# Fitting an antibody to a Marinomonas STAS domain

An asparagine sits one step from the C-terminus of the target, a STAS domain-containing protein from Marinomonas, and the starting antibody Fv gathers heavy-chain backbone hydrogen bonds around it. All structures here are computed, and every outcome comes from comparing predicted interfaces rather than from measurement.

Target: MSYVEIYDDLIKVKLFGVVNRFDDYTLEFLSDMKVSKIEFDFKNAETIDSYFVGLFFMLYTKGTISFDFYRVNNYCRDVLDMACVYQLVNY

Starting Fv: VH: EVQLVESGGGLVQPKGSLKLSCAASGFKLSHYAMNWVRQAPGKGLEWVARIRINRGKIVTYYADSVKDRFTISRDDSQSMLYLQMNNLKTEDTAMYYCVREDLDYWGQGTSVTVSS VL: DIQMTQSPASLSASVGETVTITCRASGNIYSMLAWFQQKQGKSPQLLVYNADDLDDGVPSRFSGSGSGTQYSLKINSLQPEDFGSYYCQHDSREPWTFGGGTKLEIK

Here is the predicted structure of the unmutated complex.
Amino acid sequence: MSYVEIYDDLIKVKLFGVVNRFDDYTLEFLSDMKVSKIEFDFKNAETIDSYFVGLFFMLYTKGTISFDFYRVNNYCRDVLDMACVYQLVNY
Amino acid sequence: EVQLVESGGGLVQPKGSLKLSCAASGFKLSHYAMNWVRQAPGKGLEWVARIRINRGKIVTYYADSVKDRFTISRDDSQSMLYLQMNNLKTEDTAMYYCVREDLDYWGQGTSVTVSS
Amino acid sequence: DIQMTQSPASLSASVGETVTITCRASGNIYSMLAWFQQKQGKSPQLLVYNADDLDDGVPSRFSGSGSGTQYSLKINSLQPEDFGSYYCQHDSREPWTFGGGTKLEIK
């Protein structure tokens, strides 16, 4: 589950619980947006999987978006580490 | 457990140089952005420098007060963060803290005094 | 660069009172604001991030609020361990800056 907050050229994405999908509106919005920065807030996330990692790489390859990951827990960190996301962004 | 231990502070004359070190343990240093924050005696906090990865490249940021004089760097193989301080001024006198990522973990600090 | 104006610079209060510290940014920081507590002779500790999210282990008597350029830290029912210095800080973009600080003293 996720909530999206939109500011000028920044998008904040708050993640909640088991993050294994996004609703259709959120996916369409993230796919079409033109922003310079996306911030993922993991404070309330319990788990992520290859779905989130796939979404991140799709967004990463679209253009020159800068990413920040906030408050990543150990489980989510292990998933991101296994996908070598640490080579692209710190978290 | 996460630990950040600063060292290398001391007394130095104006226009001198000093290199601070921060030994990191309990986490993989290369996976985190890192910062230096300082506090002059009896004064408030001042962010000094940050090193991070942005789109696969190492980037560094500096406060205007230290730009072109200080250099933040790290050695991931030794889990060490550094701050090279050149052309020191009396205004650089402060406690220097090594601080992780979003300022969530702070070291104990190392003291730098710039005085004739 | 974003400048942070923090007020008051000092505040005296009794145990059990409620106090509010404010912080104004010179431009929109999108709720990317943190509050820190520093006790005499110690390193600062994170209290609040993203304007209103308490860090783990922070007592619920602390609360942050605000948006845009105006932010506040409220401490309900002050305890003896709450006295010290408080700083706001934005991380919306580099360079990061702190407010000037608020020294909270026992009356």

Binder residues carry H: (heavy) or L: (light) and are numbered sequentially along each chain; unprefixed residues belong to the target. Each mutant is built on and compared with the reference, the best design so far.

## Mutant 1

Is M to S at position L:32 better, worse or a tie? Better, by prediction, and it becomes the reference.

In CDR-L1, methionine rests against Y70, whereas serine hydrogen-bonds to K12. A polar partner probably suits this strand surface, where charged K12, K37 and E39 gather.

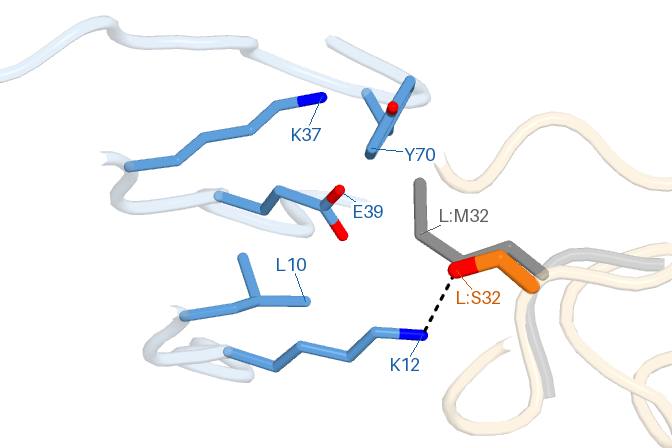
M to S at L:32 near K12 and Y70, with the old side chain gray, the new one orange and target residues blue. The close-ups each come from a single predicted structure, whose polar contacts are dashed; some don't hold up in repeat predictions, and the text doesn't count them.

## Mutant 2

What happens to affinity with R to S at position H:55 and S to W at L:31? Predicted affinity falls sharply, so the reference stays.

The CDR-H2 arginine hydrogen-bonds to the backbone of Y60, G63 and I65, while the CDR-L1 serine only grazes Y7 and K12. The mutant cannot be placed reliably on the target. Lost bonds or tryptophan's bulk could be responsible, but this pair cannot separate them.

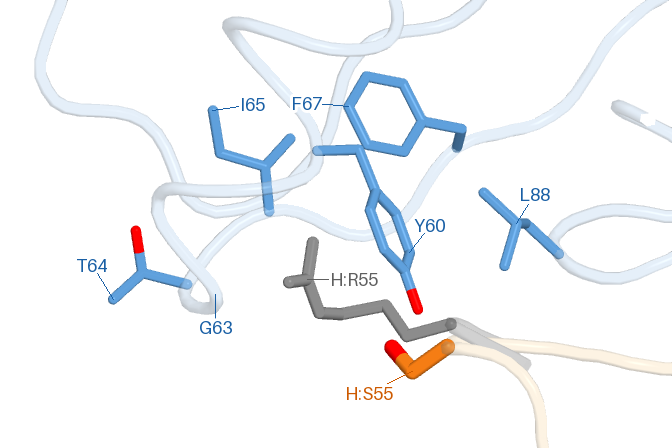
R to S at H:55, with Y60, G63, T64 and I65.

## Mutant 3

Would ordering H to R at position H:31 with N to D at H:54 give a better binder? Yes, a better one is predicted, and both mutations carry forward.

In CDR-H1, arginine keeps histidine's packing on Y86 and backbone bonds to N90 and Y91, and adds a salt bridge to helical D81. In CDR-H2, aspartate preserves the hydrogen bond to S66, although neighbouring H:R55 lets go of the Y60 and I65 backbone. The new charge pair is the likeliest benefit, though it is not isolated here.

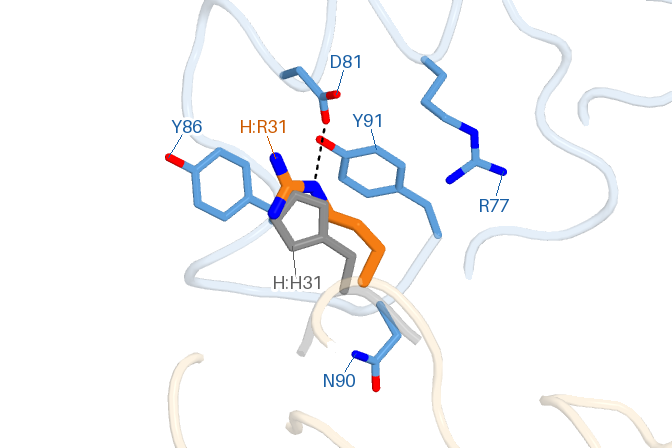
H to R at H:31, with D81, Y86, N90 and Y91.

## Mutant 4

Does D to H at position H:102 do anything to binding? Yes, it strengthens predicted binding and joins the reference.

Both side chains lie against Y70 from CDR-H3. Histidine offers a ring and removes a negative charge near D68, either of which may help. Elsewhere, L:D91 now hydrogen-bonds to Y70, the L:S92 backbone bonds to K37, and H:R31 settles against Y91.

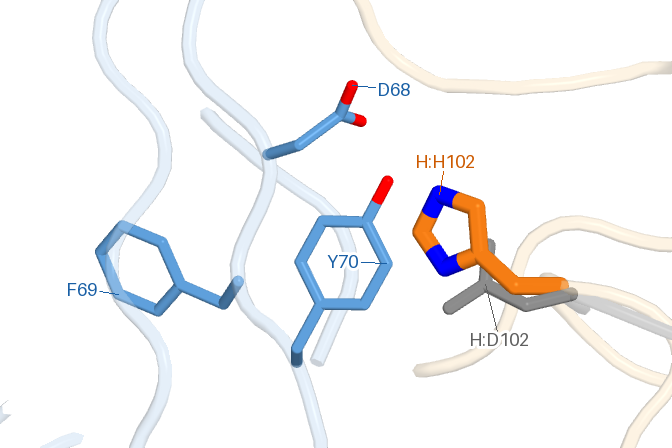
D to H at H:102, with D68, F69 and Y70.

## Mutant 5

Is S to W at position L:32, together with D to A at L:91, deleterious? No, the pair is predicted to be neutral, and the reference stands.

Tryptophan trades serine's K12 bond for one to E39 and spreads across L10, K12 and K37. Alanine in CDR-L3 gives up the Y70 hydrogen bond, and L:N50 switches from K12 to E39. Gains and losses may cancel.

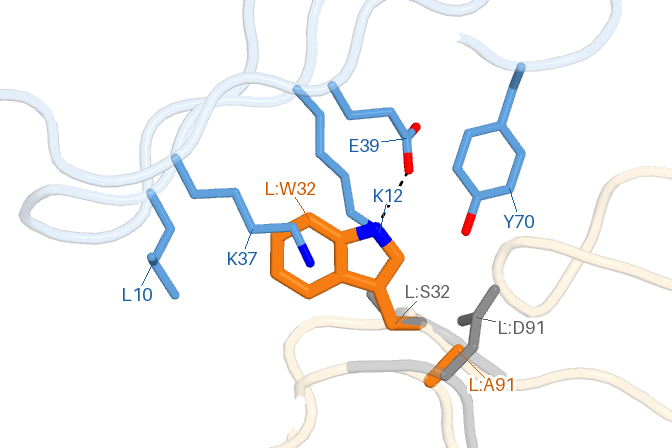
S to W at L:32 and D to A at L:91, with K12, E39 and Y70.

## Mutant 6

Would A to K at position H:33 with S to P at L:92 make a stronger or weaker candidate? Weaker, the prediction suggests, so neither is kept.

Lysine retains alanine's contact with N90 in CDR-H1 and adds a salt bridge to D68. Proline, which has no backbone NH, leans on Y70 and loses serine's backbone bond to K37. H:R31 also stops packing on Y91. Whichever mutation is responsible, an extra salt bridge does not guarantee a gain.

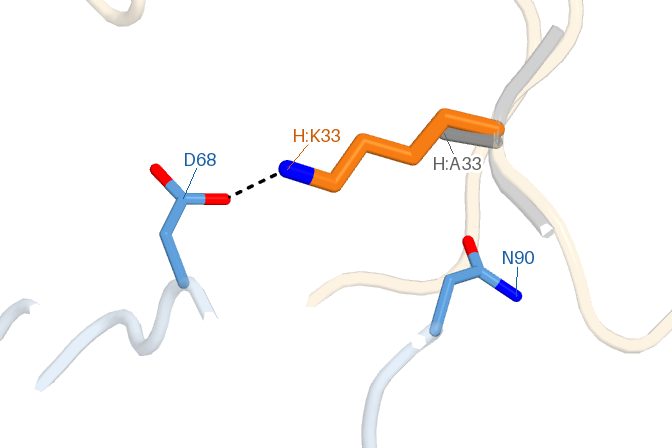
A to K at H:33, with D68 and N90.

## Mutant 7

Does R to I at position H:31 come out better, worse or tied? Far worse in the prediction, so arginine stays.

Isoleucine keeps the backbone bonds to N90 and Y91 and nestles against R77 and Y86, but loses the D81 salt bridge and the packing on Y91. As the only mutation, it points to arginine's charge and reach, which also fits the earlier gain over histidine.

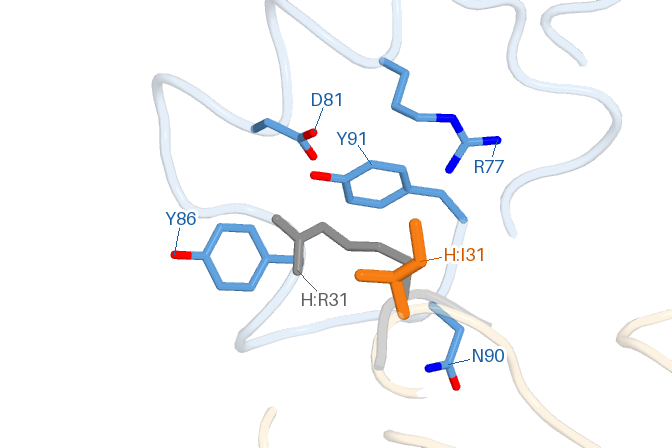
R to I at H:31, with R77, D81, Y86 and Y91.

## Mutant 8

How does affinity respond to S to A at both positions L:31 and L:92? Predicted affinity holds steady, and the serines remain.

At L:31, either residue merely brushes Y7 and K12. At L:92, the backbone bond to K37 fades to a faint contact. Neither that bond nor the hydroxyls appear to matter much.

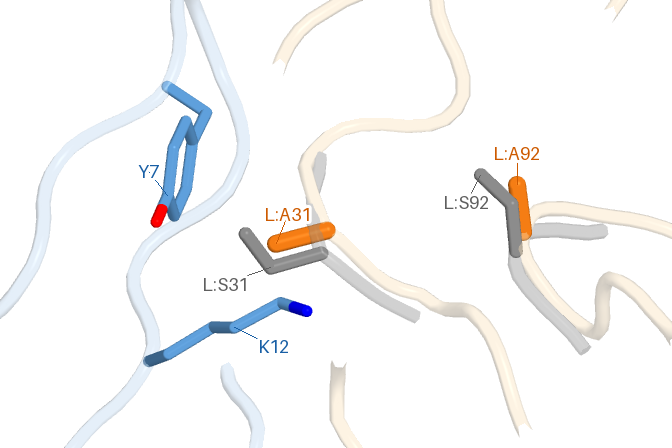
S to A at L:31 and L:92, with Y7 and K12.

## Mutant 9

Would ordering R to E at position H:52 with D to G at H:54 improve the binder? No, a worse binder is predicted, and both are dropped.

In CDR-H2, arginine forms a salt bridge with D68 and bonds to the F67 backbone, while aspartate bonds to S66. Glutamate and glycine lose all of this, only skimming N90 and L88. Reversing the charge opposite D68 plausibly hurts, but glycine may share the blame.

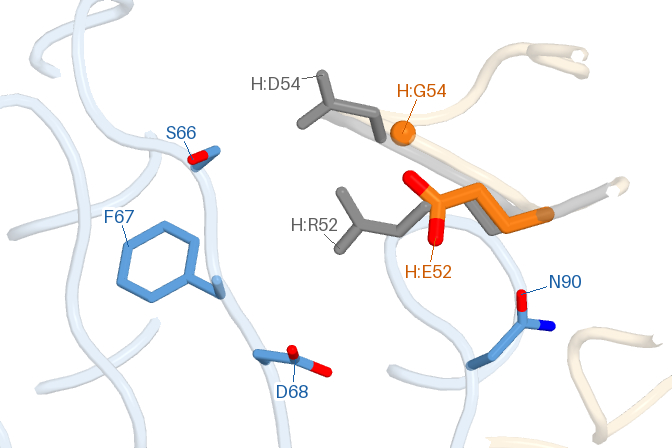
R to E at H:52 and D to G at H:54, with S66, F67 and D68.

## Mutant 10

Do Y to W at position L:30 and D to N at L:91 affect binding at all? Yes, they strengthen modelled binding, and both enter the reference.

Tryptophan replaces tyrosine's hydrogen bond to D8 with packing, still covering Y7 and L10 and bonding to K12 through its backbone. Asparagine keeps the Y70 bond without a charge. H:H102 gains a hydrogen bond to D68, as does the L:S31 backbone to K12. The broader ring, the neutral amide or both may help.

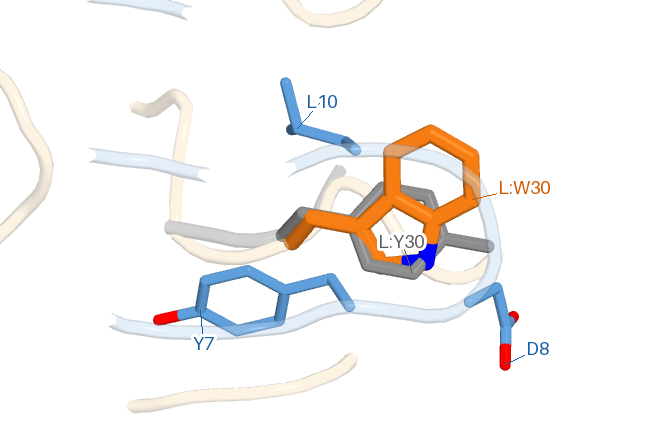
Y to W at L:30, with Y7, D8 and L10.

## Mutant 11

Is D to E at position L:55 deleterious to binding? No, it is computed to be neutral, and aspartate stays.

Either acid in CDR-L2 forms a salt bridge with R71, whose flexible side chain presumably accommodates the extra length.

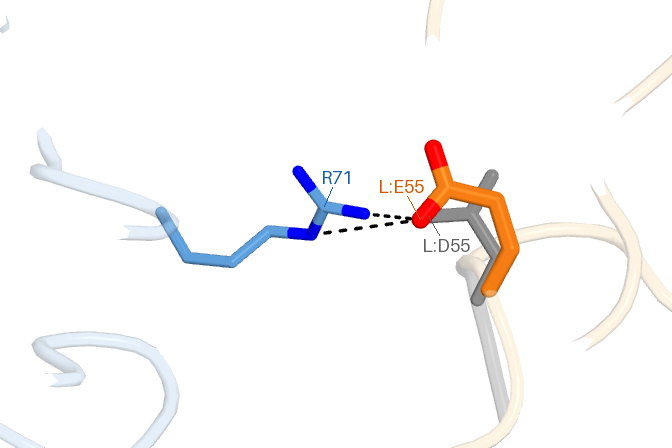
D to E at L:55, with R71.

## Mutant 12

Is the mutant with S to E at position L:31 a stronger or weaker candidate? Neither; it is predicted to be equivalent and is not adopted.

Glutamate packs against Y7 and hydrogen-bonds to it, but the backbone bond to K12 goes and the new charge approaches E5. These effects may offset each other at a position that also tolerates alanine.

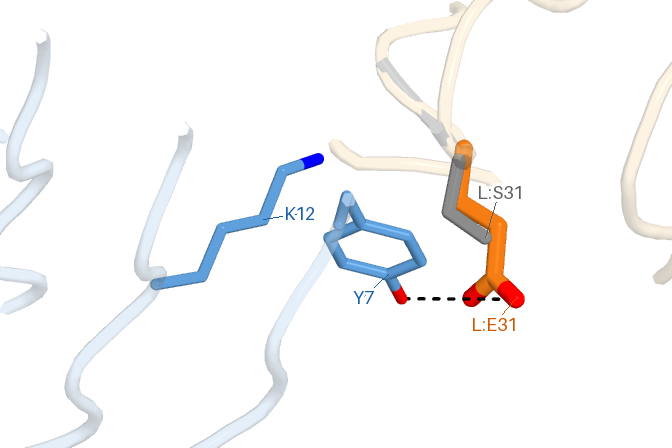
S to E at L:31, with Y7 and K12.

## Mutant 13

Are S to G at position L:32 and N to F at L:91 together better, worse or a tie? Worse, as modelled, leaving the reference unchanged.

Glycine forfeits the K12 hydrogen bond, and phenylalanine lies against Y70 without bonding to it. The H:H102 bond to D68 and the L:S31 bond to K12 also vanish. These polar losses seem to outweigh new salt bridges from L:D53 to K43 and R71, though neither mutation can be singled out.

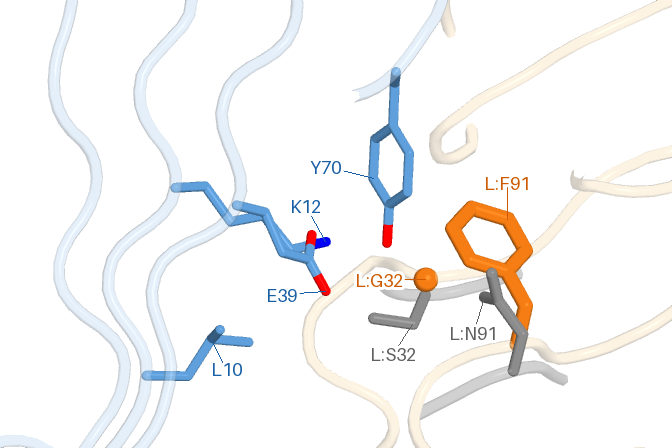
S to G at L:32 and N to F at L:91, with K12 and Y70.

## Mutant 14

What do I to P at position H:53 and D to N at L:55 do to affinity? Predicted affinity drops steeply, and both are discarded.

Isoleucine in CDR-H2 lies along L88, V89 and N90, with a backbone bond to N90. Proline retains only the N90 packing, and H:G56 loses its backbone pairing with L88. Meanwhile, uncharged asparagine surrenders the R71 salt bridge. Damage at either site could explain the drop.

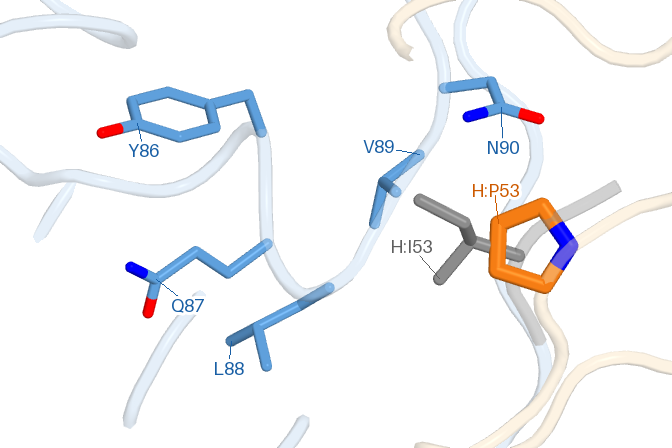
I to P at H:53, with L88, V89 and N90.

## Mutant 15

Would ordering R to A at position H:55 with E to D at H:101 yield a better binder? No, an equivalent one is expected, so the reference holds.

Alanine abandons arginine's bond to G63 and packing on I65 and S66, but pairs with L88 backbone to backbone. In CDR-H3, the shorter acid withdraws from like-charged D68 and just reaches F69. Compensation is possible, but H:R55 looks dispensable here, casting some suspicion on the L:31 tryptophan in mutant 2.

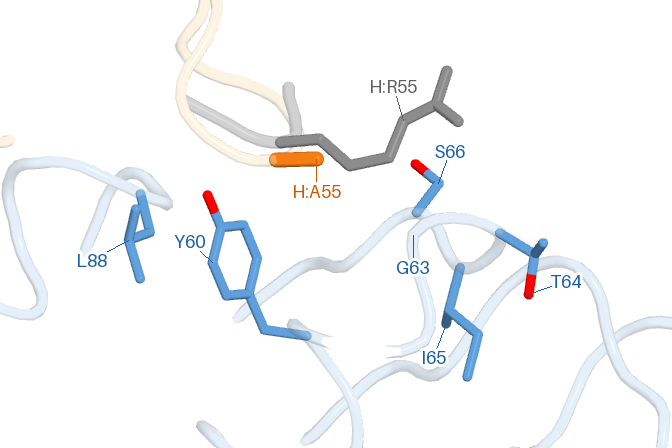
R to A at H:55, with G63, I65, S66 and L88.

## What the target wants

The best design is mutant 10, which carries H:R31, H:D54, H:H102, L:W30, L:S32 and L:N91. It is predicted to bind far better than the starting Fv, with a confidently modelled interface.

Final Fv: VH: EVQLVESGGGLVQPKGSLKLSCAASGFKLSRYAMNWVRQAPGKGLEWVARIRIDRGKIVTYYADSVKDRFTISRDDSQSMLYLQMNNLKTEDTAMYYCVREHLDYWGQGTSVTVSS VL: DIQMTQSPASLSASVGETVTITCRASGNIWSSLAWFQQKQGKSPQLLVYNADDLDDGVPSRFSGSGSGTQYSLKINSLQPEDFGSYYCQHNSREPWTFGGGTKLEIK

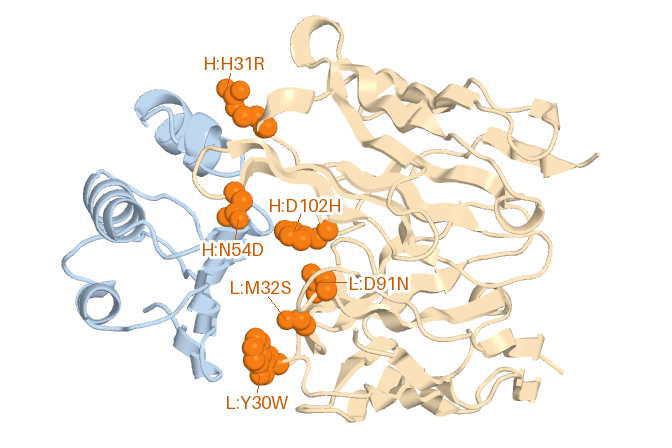
The final complex, with the target pale blue, the binder pale orange and side chains that differ from the start as orange spheres.

The predictions most clearly favor a long, positive side chain at H:31 facing D81, histidine over aspartate at H:102 beside D68 and Y70, and a hydrogen-bonding residue at L:32 near K12 and E39.

On the evidence of paired mutations, they also favor arginine at H:52 for D68, hydrophobic isoleucine at H:53 along L88 to N90, and an acid of either length at L:55 for R71. A broad aromatic at L:30 appears to suit Y7 and L10, and small polar groups at H:54 and L:91 suit S66 and Y70.

Alanine is tolerated at L:92, and alanine or glutamate at L:31. The predictions argue strongly against isoleucine at H:31 and, less certainly, against an acid at H:52, proline at H:53 or L:92, lysine at H:33, tryptophan at L:31, and stripping the polar groups from L:32 and L:91 together.